# Shaping a minibinder against MoaD

The target is MoaD from Methanomicrobiales, the small sulfur-carrying subunit of molybdopterin synthase. The site combines a largely hydrophobic strand surface, neighbouring loops and the C-terminal tail. An 86-residue minibinder faces it with helices 1 and 3.

Target sequence: MKIRYQTYARFVEFFGKEGDIEVIPGTTVQGFLELLTGEDEKKQSLLFDENGTVRRYVIILKNKDRILNEETDSTDLQDGDELIIYPPVSGG

Starting binder sequence: GNVDVDKVKNPLEALHALMDLLNELMPDPDGITPEDFRTVERLARMVLREPGNRKVVREAVDHMEESAGGSPKALALIRQLRRLLQ

This is the structural model for those sequences.
Amino acid sequence: MKIRYQTYARFVEFFGKEGDIEVIPGTTVQGFLELLTGEDEKKQSLLFDENGTVRRYVIILKNKDRILNEETDSTDLQDGDELIIYPPVSGG
Amino acid sequence: GNVDVDKVKNPLEALHALMDLLNELMPDPDGITPEDFRTVERLARMVLREPGNRKVVREAVDHMEESAGGSPKALALIRQLRRLLQ
């Protein structure tokens, strides 16, 4: 199944403005993000903390709805789902 | 990086633009202009026409406040957004 995504701000240079990834049925939002980063440690550090959990203040929308970062490993994706990913807004 | 607010057509597009703008402004808050304050307000008002976006804006503002470092302009921008979240 094909999952579309868009990124904004500083995430664009690392993940691209938009794209899509073919995933197997049963893939979660967490699984998608792991595919998006691959084995690139820099990309991994932008999305995940030391425990592999999505970093605080990274904002993920699924089909325009805010999903909680602690729910990414229990949120299943469906064909044609769209993810929007914003980086934390940081001062300095 | 000026955001063309006149091209923003709906709350989701406004959210994208707002998040881009905040990420541009907050690393150098001394550079925030009066026009930037107006643009942020216009975008945020459009974003908040969709009730589901309220928590997204609140989360962004919470992080801005944690990282503001005492800058008067950053604090003023945070205060503006919290007023709109009332």

Every structure and effect on binding here is computed from a prediction of the interface, not measured. Each step makes substitutions in the current lead, the best binder so far, and is compared with it.

## The target's tail and Arg66 loop

Step 1 is p.Lys55Leu + p.His63Phe. Binder Lys55 rests against target Arg66, while His63 meets target Tyr57, Pro88, Val89 and Ser90 and hydrogen-bonds to the Val89 backbone. With this pair in place, predicted engagement is far worse than for the starting design. No reliable binding arrangement emerges. Phenylalanine cannot make histidine's hydrogen bond, which may matter, but either substitution could be responsible.

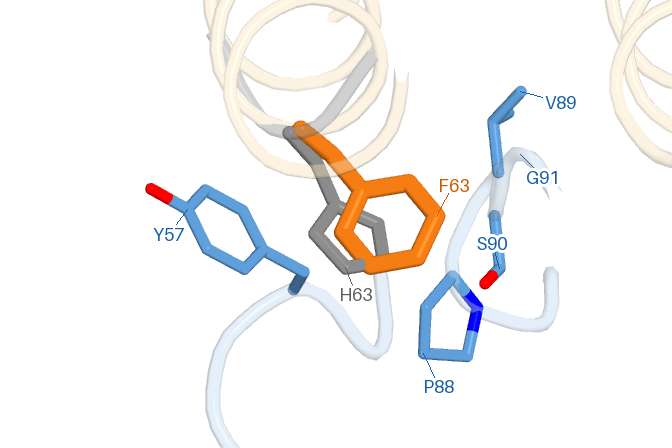
Binder p.His63Phe, laid onto the earlier pose, shows the old side chain in gray, the new in orange, and target Tyr57 and Pro88 to Gly91 in blue. Only one of the repeated predictions is pictured each time, with dashes for its possible hydrogen bonds; the description keeps to bonds found in a majority of the models.

Step 2 is p.Leu22Val + p.Asp62Asn. Binder Leu22 leans on target Val89, and Asp62 grazes target Tyr57. If we introduce both, we see far looser predicted binding. The complex cannot be placed with confidence. The shorter valine may fail to reach Val89, although the lost charge at 62 could also contribute.

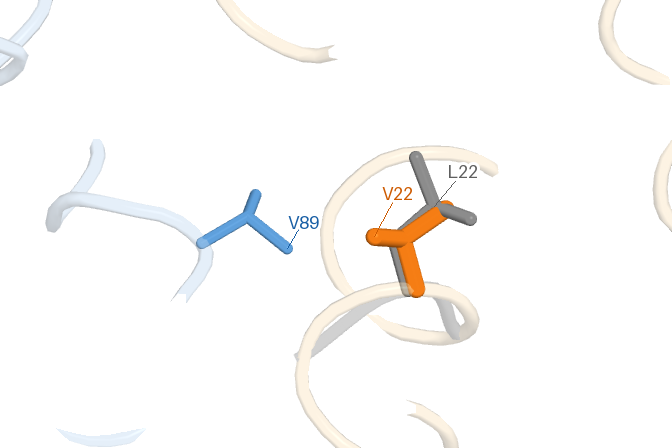
Binder p.Leu22Val is overlaid on the earlier pose beside target Val89.

Step 3 is p.Asn53Tyr + p.Lys55Arg, early in helix 3. Binder Asn53 has no steady partner, and Lys55 touches target Arg66. In this variant, the binder's modelled hold is stronger, and it becomes the current lead. Tyr53 hydrogen-bonds to the backbone of target Lys64, Arg55 lies against target Leu68, and binder Asp62 settles against target Tyr57. The larger side chains probably reach more of this loop, though their separate shares are unknown.

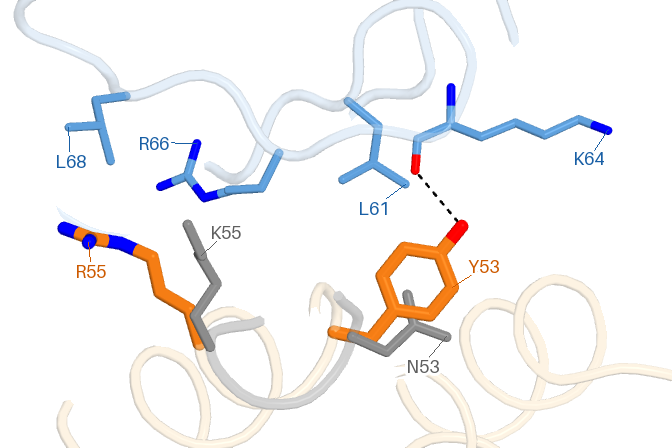
Binder p.Asn53Tyr + p.Lys55Arg appears with target Leu61, Lys64, Arg66 and Leu68.

Step 4 is p.His16Ser + p.Asn23Tyr, on helix 1. Binder His16 hydrogen-bonds to target Tyr8 and Tyr86 and touches Ile84; Asn23 contacts target Ala9 and Val89 and hydrogen-bonds to Arg10. With both in place, the target is predicted to be engaged better, and both are carried forward. Ser16 keeps the bonds to the tyrosines. Tyr23 trades the Arg10 bond for contact with target Pro87 and a bond to its backbone, while binder Asp20 loses its bond to Ala9. Tyrosine plausibly suits this spot by offering a ring to nonpolar neighbours and a hydroxyl to the backbone.

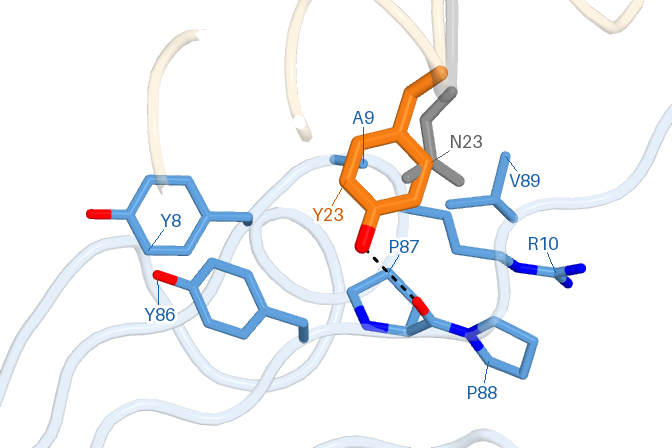
Binder p.Asn23Tyr is shown among target Ala9, Arg10, Pro87 and Val89.

## The strand surface and its flanking loops

Step 5 is p.Leu12Tyr + p.Asp62Leu. Binder Leu12 sits against target Lys64 and Ile84, and Asp62 against target Tyr57. If we make these substitutions, we can expect much looser binding. Tyr12 keeps only Lys64, Leu62 scarcely reaches Tyr57, and binder Met19 loses target Val89. Both new side chains seem to fit less closely, so neither alone can be blamed.

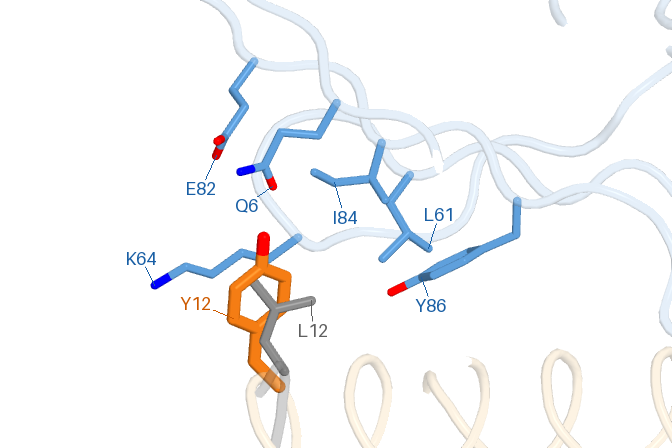
Binder p.Leu12Tyr appears near target Leu61, Lys64, Ile84 and Tyr86.

Step 6 is p.Tyr23Trp + p.His63Ile. Binder Tyr23 and His63 hydrogen-bond to the target backbone at Pro87 and Val89, respectively. In this variant, the computed hold is far weaker. Trp23 touches target Ala9 and Arg10, and Ile63 touches Tyr57 and Val89. Both bonds to the tail disappear, a likely cost even though binder Asp20 regains its bond to Ala9.

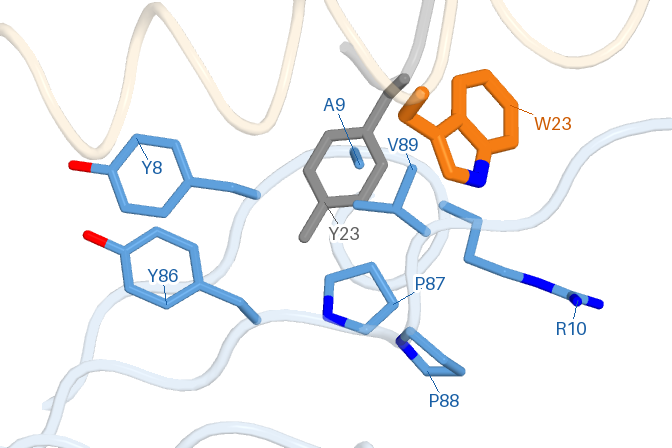
Binder p.Tyr23Trp is drawn with target Ala9, Arg10, Pro87 and Val89.

Step 7 is p.Val56Trp + p.Glu59Met. Binder Val56 nestles against target Ile59 and Arg66, and binder Glu59 forms a salt bridge with that arginine. With the pair in place, predicted engagement is far worse than for the current lead. There is no dependable structure to inspect. Tryptophan may crowd a space suited to valine, and neutral methionine cannot replace the charge pairing.

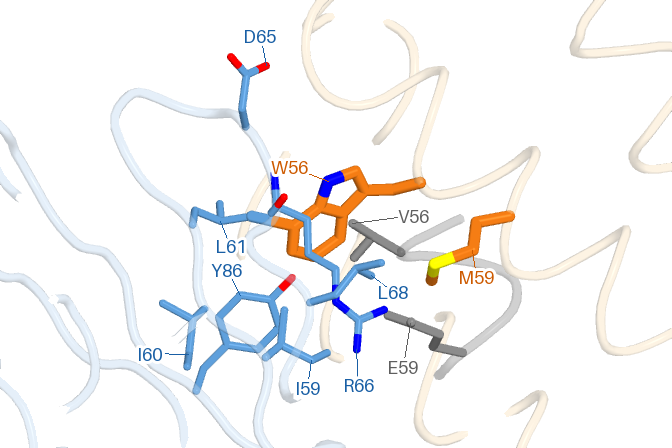
Binder p.Val56Trp + p.Glu59Met is shown with target Ile59, Leu61, Arg66 and Leu68.

Step 8 is p.Ser16His alone. Binder Ser16 hydrogen-bonds to target Tyr8 and Tyr86. If we restore histidine, we see looser predicted binding. His16 makes the same bonds and adds target Ile84, but binder Leu12 loses Ile84, and Met19 and Leu22 lose target Val89. Serine probably lets the whole helix sit closer: a larger residue can gain a contact at its neighbours' expense.

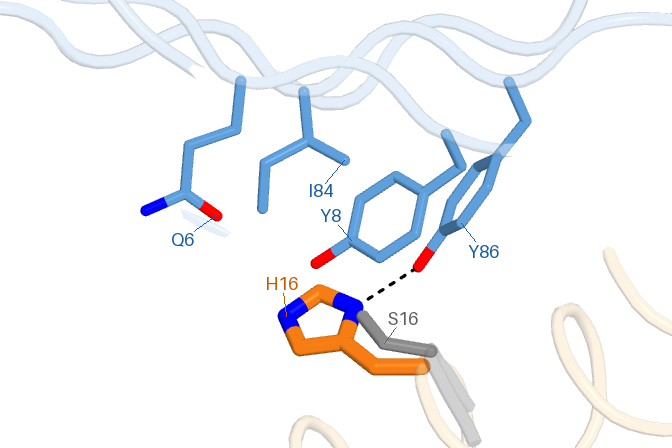
Binder p.Ser16His appears beside target Gln6, Tyr8, Ile84 and Tyr86.

## The edges of the interface

Step 9 is p.Asp20Thr + p.Met26Ser. Binder Asp20 brushes target Tyr8; Met26 lies along target Val89 and Gly91 and shares a backbone-to-backbone hydrogen bond with Gly92. In this variant, the expected hold is much weaker. Thr20 only skims target Tyr8 and Ala9, Ser26 hardly meets Val89 and Ser90, and binder Met19 loses Val89. Reduced coverage of the tail is a plausible cause.

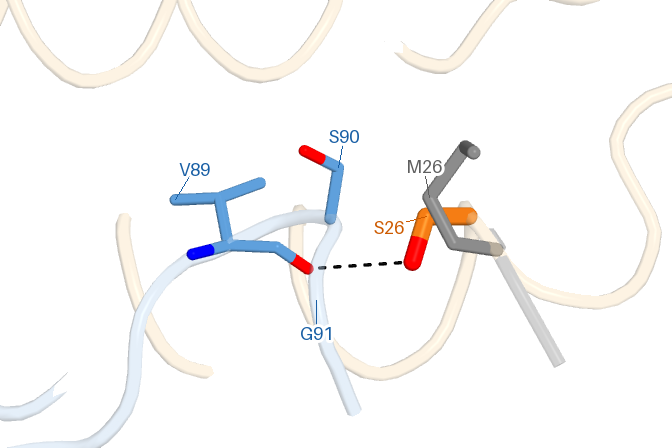
Binder p.Met26Ser is drawn beside target Val89, Ser90 and Gly91.

Step 10 is p.Gly52Lys, at a helix 3 position with no consistent target contact. With lysine in place, the target is predicted to be engaged about as well as by the current lead, which is retained. Lys52 forms a salt bridge with target Asp65. At an edge, competition from water and the cost of ordering a flexible side chain may cancel that gain.

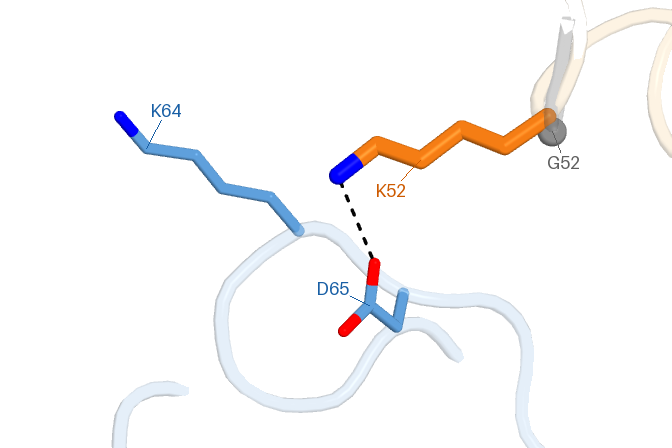
Binder p.Gly52Lys appears with target Lys64 and Asp65.

Step 11 is p.Met26Ser + p.Arg55Phe. Binder Met26 covers the target's tail, and Arg55 touches target Leu68. If we introduce both, modelled binding becomes far looser. Ser26 hydrogen-bonds to the backbone of target Ser90, and Phe55 contacts target Arg66 and Leu68, while binder His63 and Ser67 lose Ser90. Both Ser26 variants fare badly, suggesting that methionine's long nonpolar chain matters, though neither isolates it.

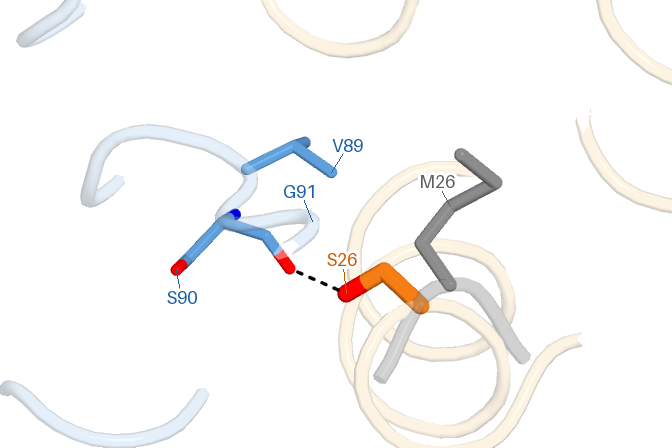
Binder p.Met26Ser is shown in this variant with target Val89 to Gly91.

Step 12 is p.Pro27Glu + p.Tyr53Asn. Binder Pro27, in a loop, lightly touches target Ser90 and Gly92; Tyr53 rests on target Lys64 and bonds to its backbone. In this variant, the predicted hold is far weaker. The binder's placement is uncertain. Losing tyrosine's reach, proline's rigidity or both could explain the decline.

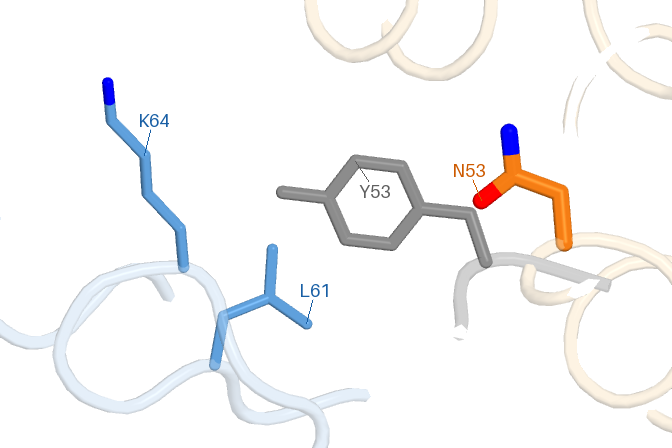
Binder p.Tyr53Asn is drawn near target Leu61 and Lys64.

## Around the target's tyrosines and Pro87

Step 13 is p.His63Ser. Binder His63 contacts target Tyr57 and Pro88 to Ser90, bonding to the Val89 backbone. With serine in place, computed engagement is better, and this variant becomes the current lead. Ser63 keeps the Tyr57 contact and the backbone bond while shedding the other packing. That bond may be what counts, with serine supplying it with less crowding.

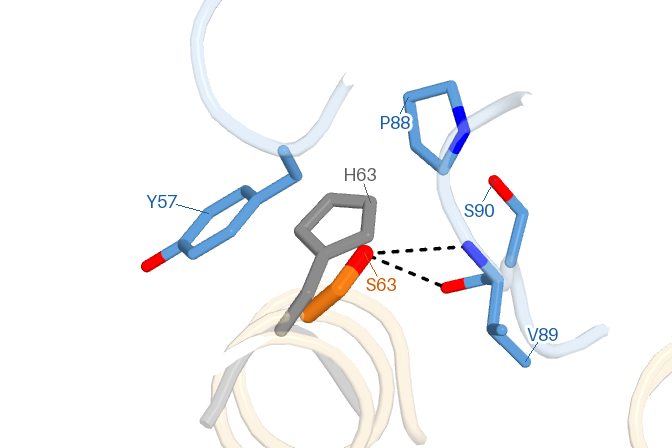
Binder p.His63Ser appears among target Tyr57, Pro88, Val89 and Ser90.

Step 14 is p.Leu12Trp + p.Glu66Tyr. Binder Leu12 touches target Lys64 and Ile84; Glu66 forms a salt bridge with target Arg56 and a hydrogen bond with Tyr57. If we introduce the pair, we can expect far looser binding. The binder shifts: Trp12 moves to target Arg4 to Gln6, Glu18 and Glu82, and Tyr66 finds no stable partner. Binder Ser16 and Asp20 now engage target Lys17, while Leu15 leaves target Tyr86. Bulk at 12 and the missing salt bridge may together dislodge the helices.

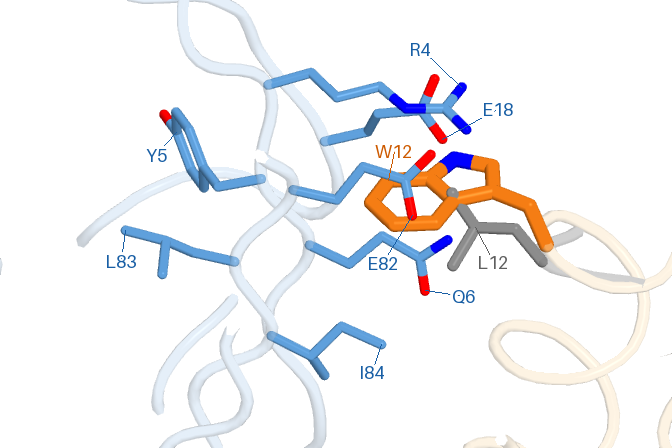
Binder p.Leu12Trp, with the old binder laid onto the new pose, is shown by target Arg4 to Gln6, Glu18 and Glu82 to Ile84.

Step 15 is p.Tyr23Asp. Binder Tyr23 contacts target Ala9, Pro87 and Val89 and bonds to the Pro87 backbone. In this variant, the modelled hold is far weaker. No convincing complex results. This single substitution shows that position 23 matters, probably because a short, charged side chain is a poor match for nonpolar surroundings.

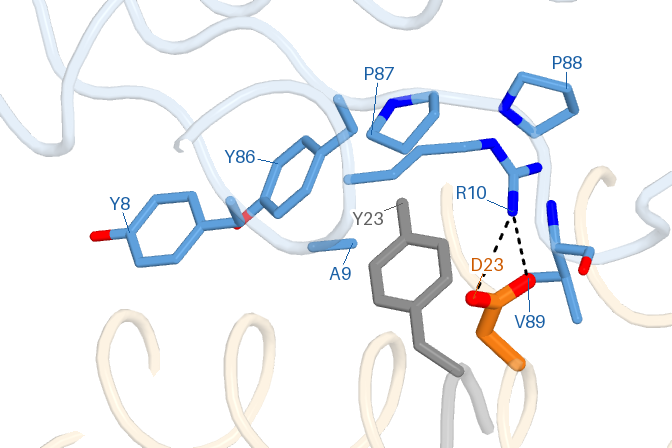
Binder p.Tyr23Asp is drawn with target Ala9, Arg10, Pro87 and Val89.

Step 16 is p.Ser16His + p.Ser63Gly. Binder Ser16 bonds to target Tyr8 and Tyr86; Ser63 touches target Tyr57 and bonds to Val89. With both substitutions in place, predicted engagement is worse than for the current lead. His16 again takes target Ile84 from binder Leu12, and Gly63 loses the backbone bond. Binder Glu59 gains contact with target Ile59, but Glu66 loses its salt bridge. Histidine alone is unfavorable in step 8, so glycine's share is unclear.

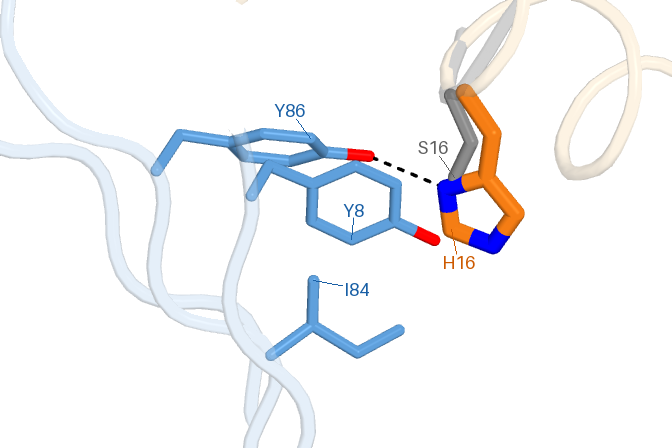
Binder p.Ser16His appears with target Tyr8, Ile84 and Tyr86.

Step 17 is p.Tyr23Phe + p.Ala60Leu. Binder Tyr23 bonds to target Pro87, and Ala60 just reaches target Val89. If we introduce both, we see much looser predicted binding. Phe23 keeps the ring contacts and adds target Pro88 but lacks the hydrogen bond, while Leu60 meets target Ile59. Binder Asp20 regains its bond to target Ala9, and Met26 releases target Gly91 and Gly92. The missing hydroxyl or the added bulk at 60 may unsettle the tail.

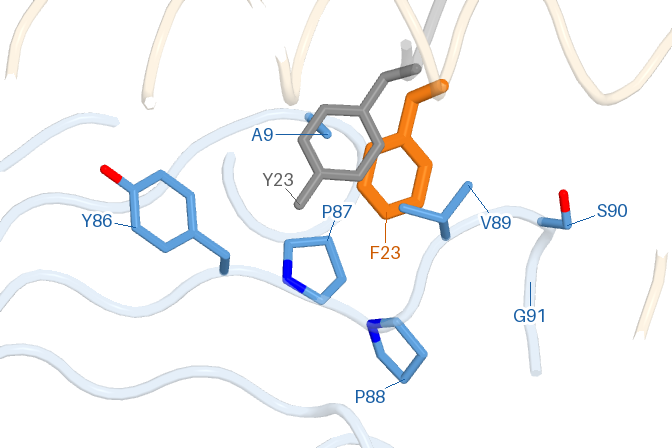
Binder p.Tyr23Phe is shown with target Ala9 and Tyr86 to Gly91.

## The whole interface

The best design of the series comes from step 13 and carries p.His16Ser + p.Asn23Tyr + p.Asn53Tyr + p.Lys55Arg + p.His63Ser. Its predicted binding is far better than the start's, and its interface is modelled with confidence.

Final binder sequence: GNVDVDKVKNPLEALSALMDLLYELMPDPDGITPEDFRTVERLARMVLREPGYRRVVREAVDSMEESAGGSPKALALIRQLRRLLQ

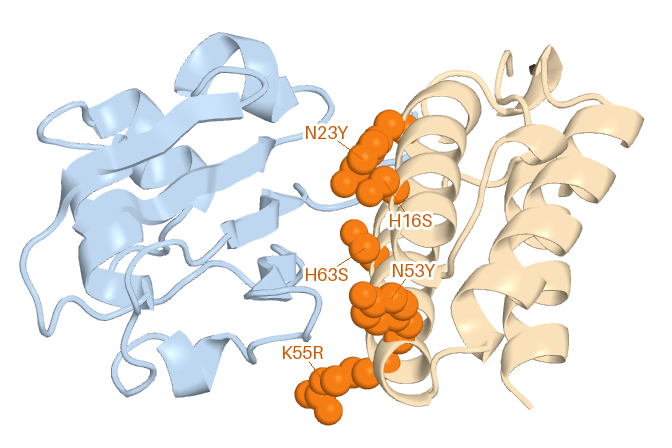
The final complex shows the target in pale blue and the binder in pale orange, with side chains that differ from the start as orange spheres.

The predictions favor a binder that holds the target's tail through both packing and backbone hydrogen bonds. That means tyrosine at binder position 23, a small polar serine at 63, and nonpolar Leu22, Met26 and Met64 around target Val89. Over the strands, they favor serine at 16 to bond with target Tyr8 and Tyr86, alongside the binder's nonpolar Leu12, Leu15, Met19 and Val56.

Along helix 3, the favored design sets Tyr53 and Arg55 against target Lys64 and Leu68, and pairs acidic Glu59 and Glu66 with target Arg66 and Arg56. Single substitutions support the choices at 16, 23 and 63; the rest depend on paired substitutions or contacts alone.

The predictions argue against aspartate at 23 and histidine at 16 or 63. More tentatively, they favor avoiding large rings at 12 and 56, shorter side chains at 22 and 26, neutral replacements for the two glutamates, and substitutions that give up the hydrogen bonds to the target's tail.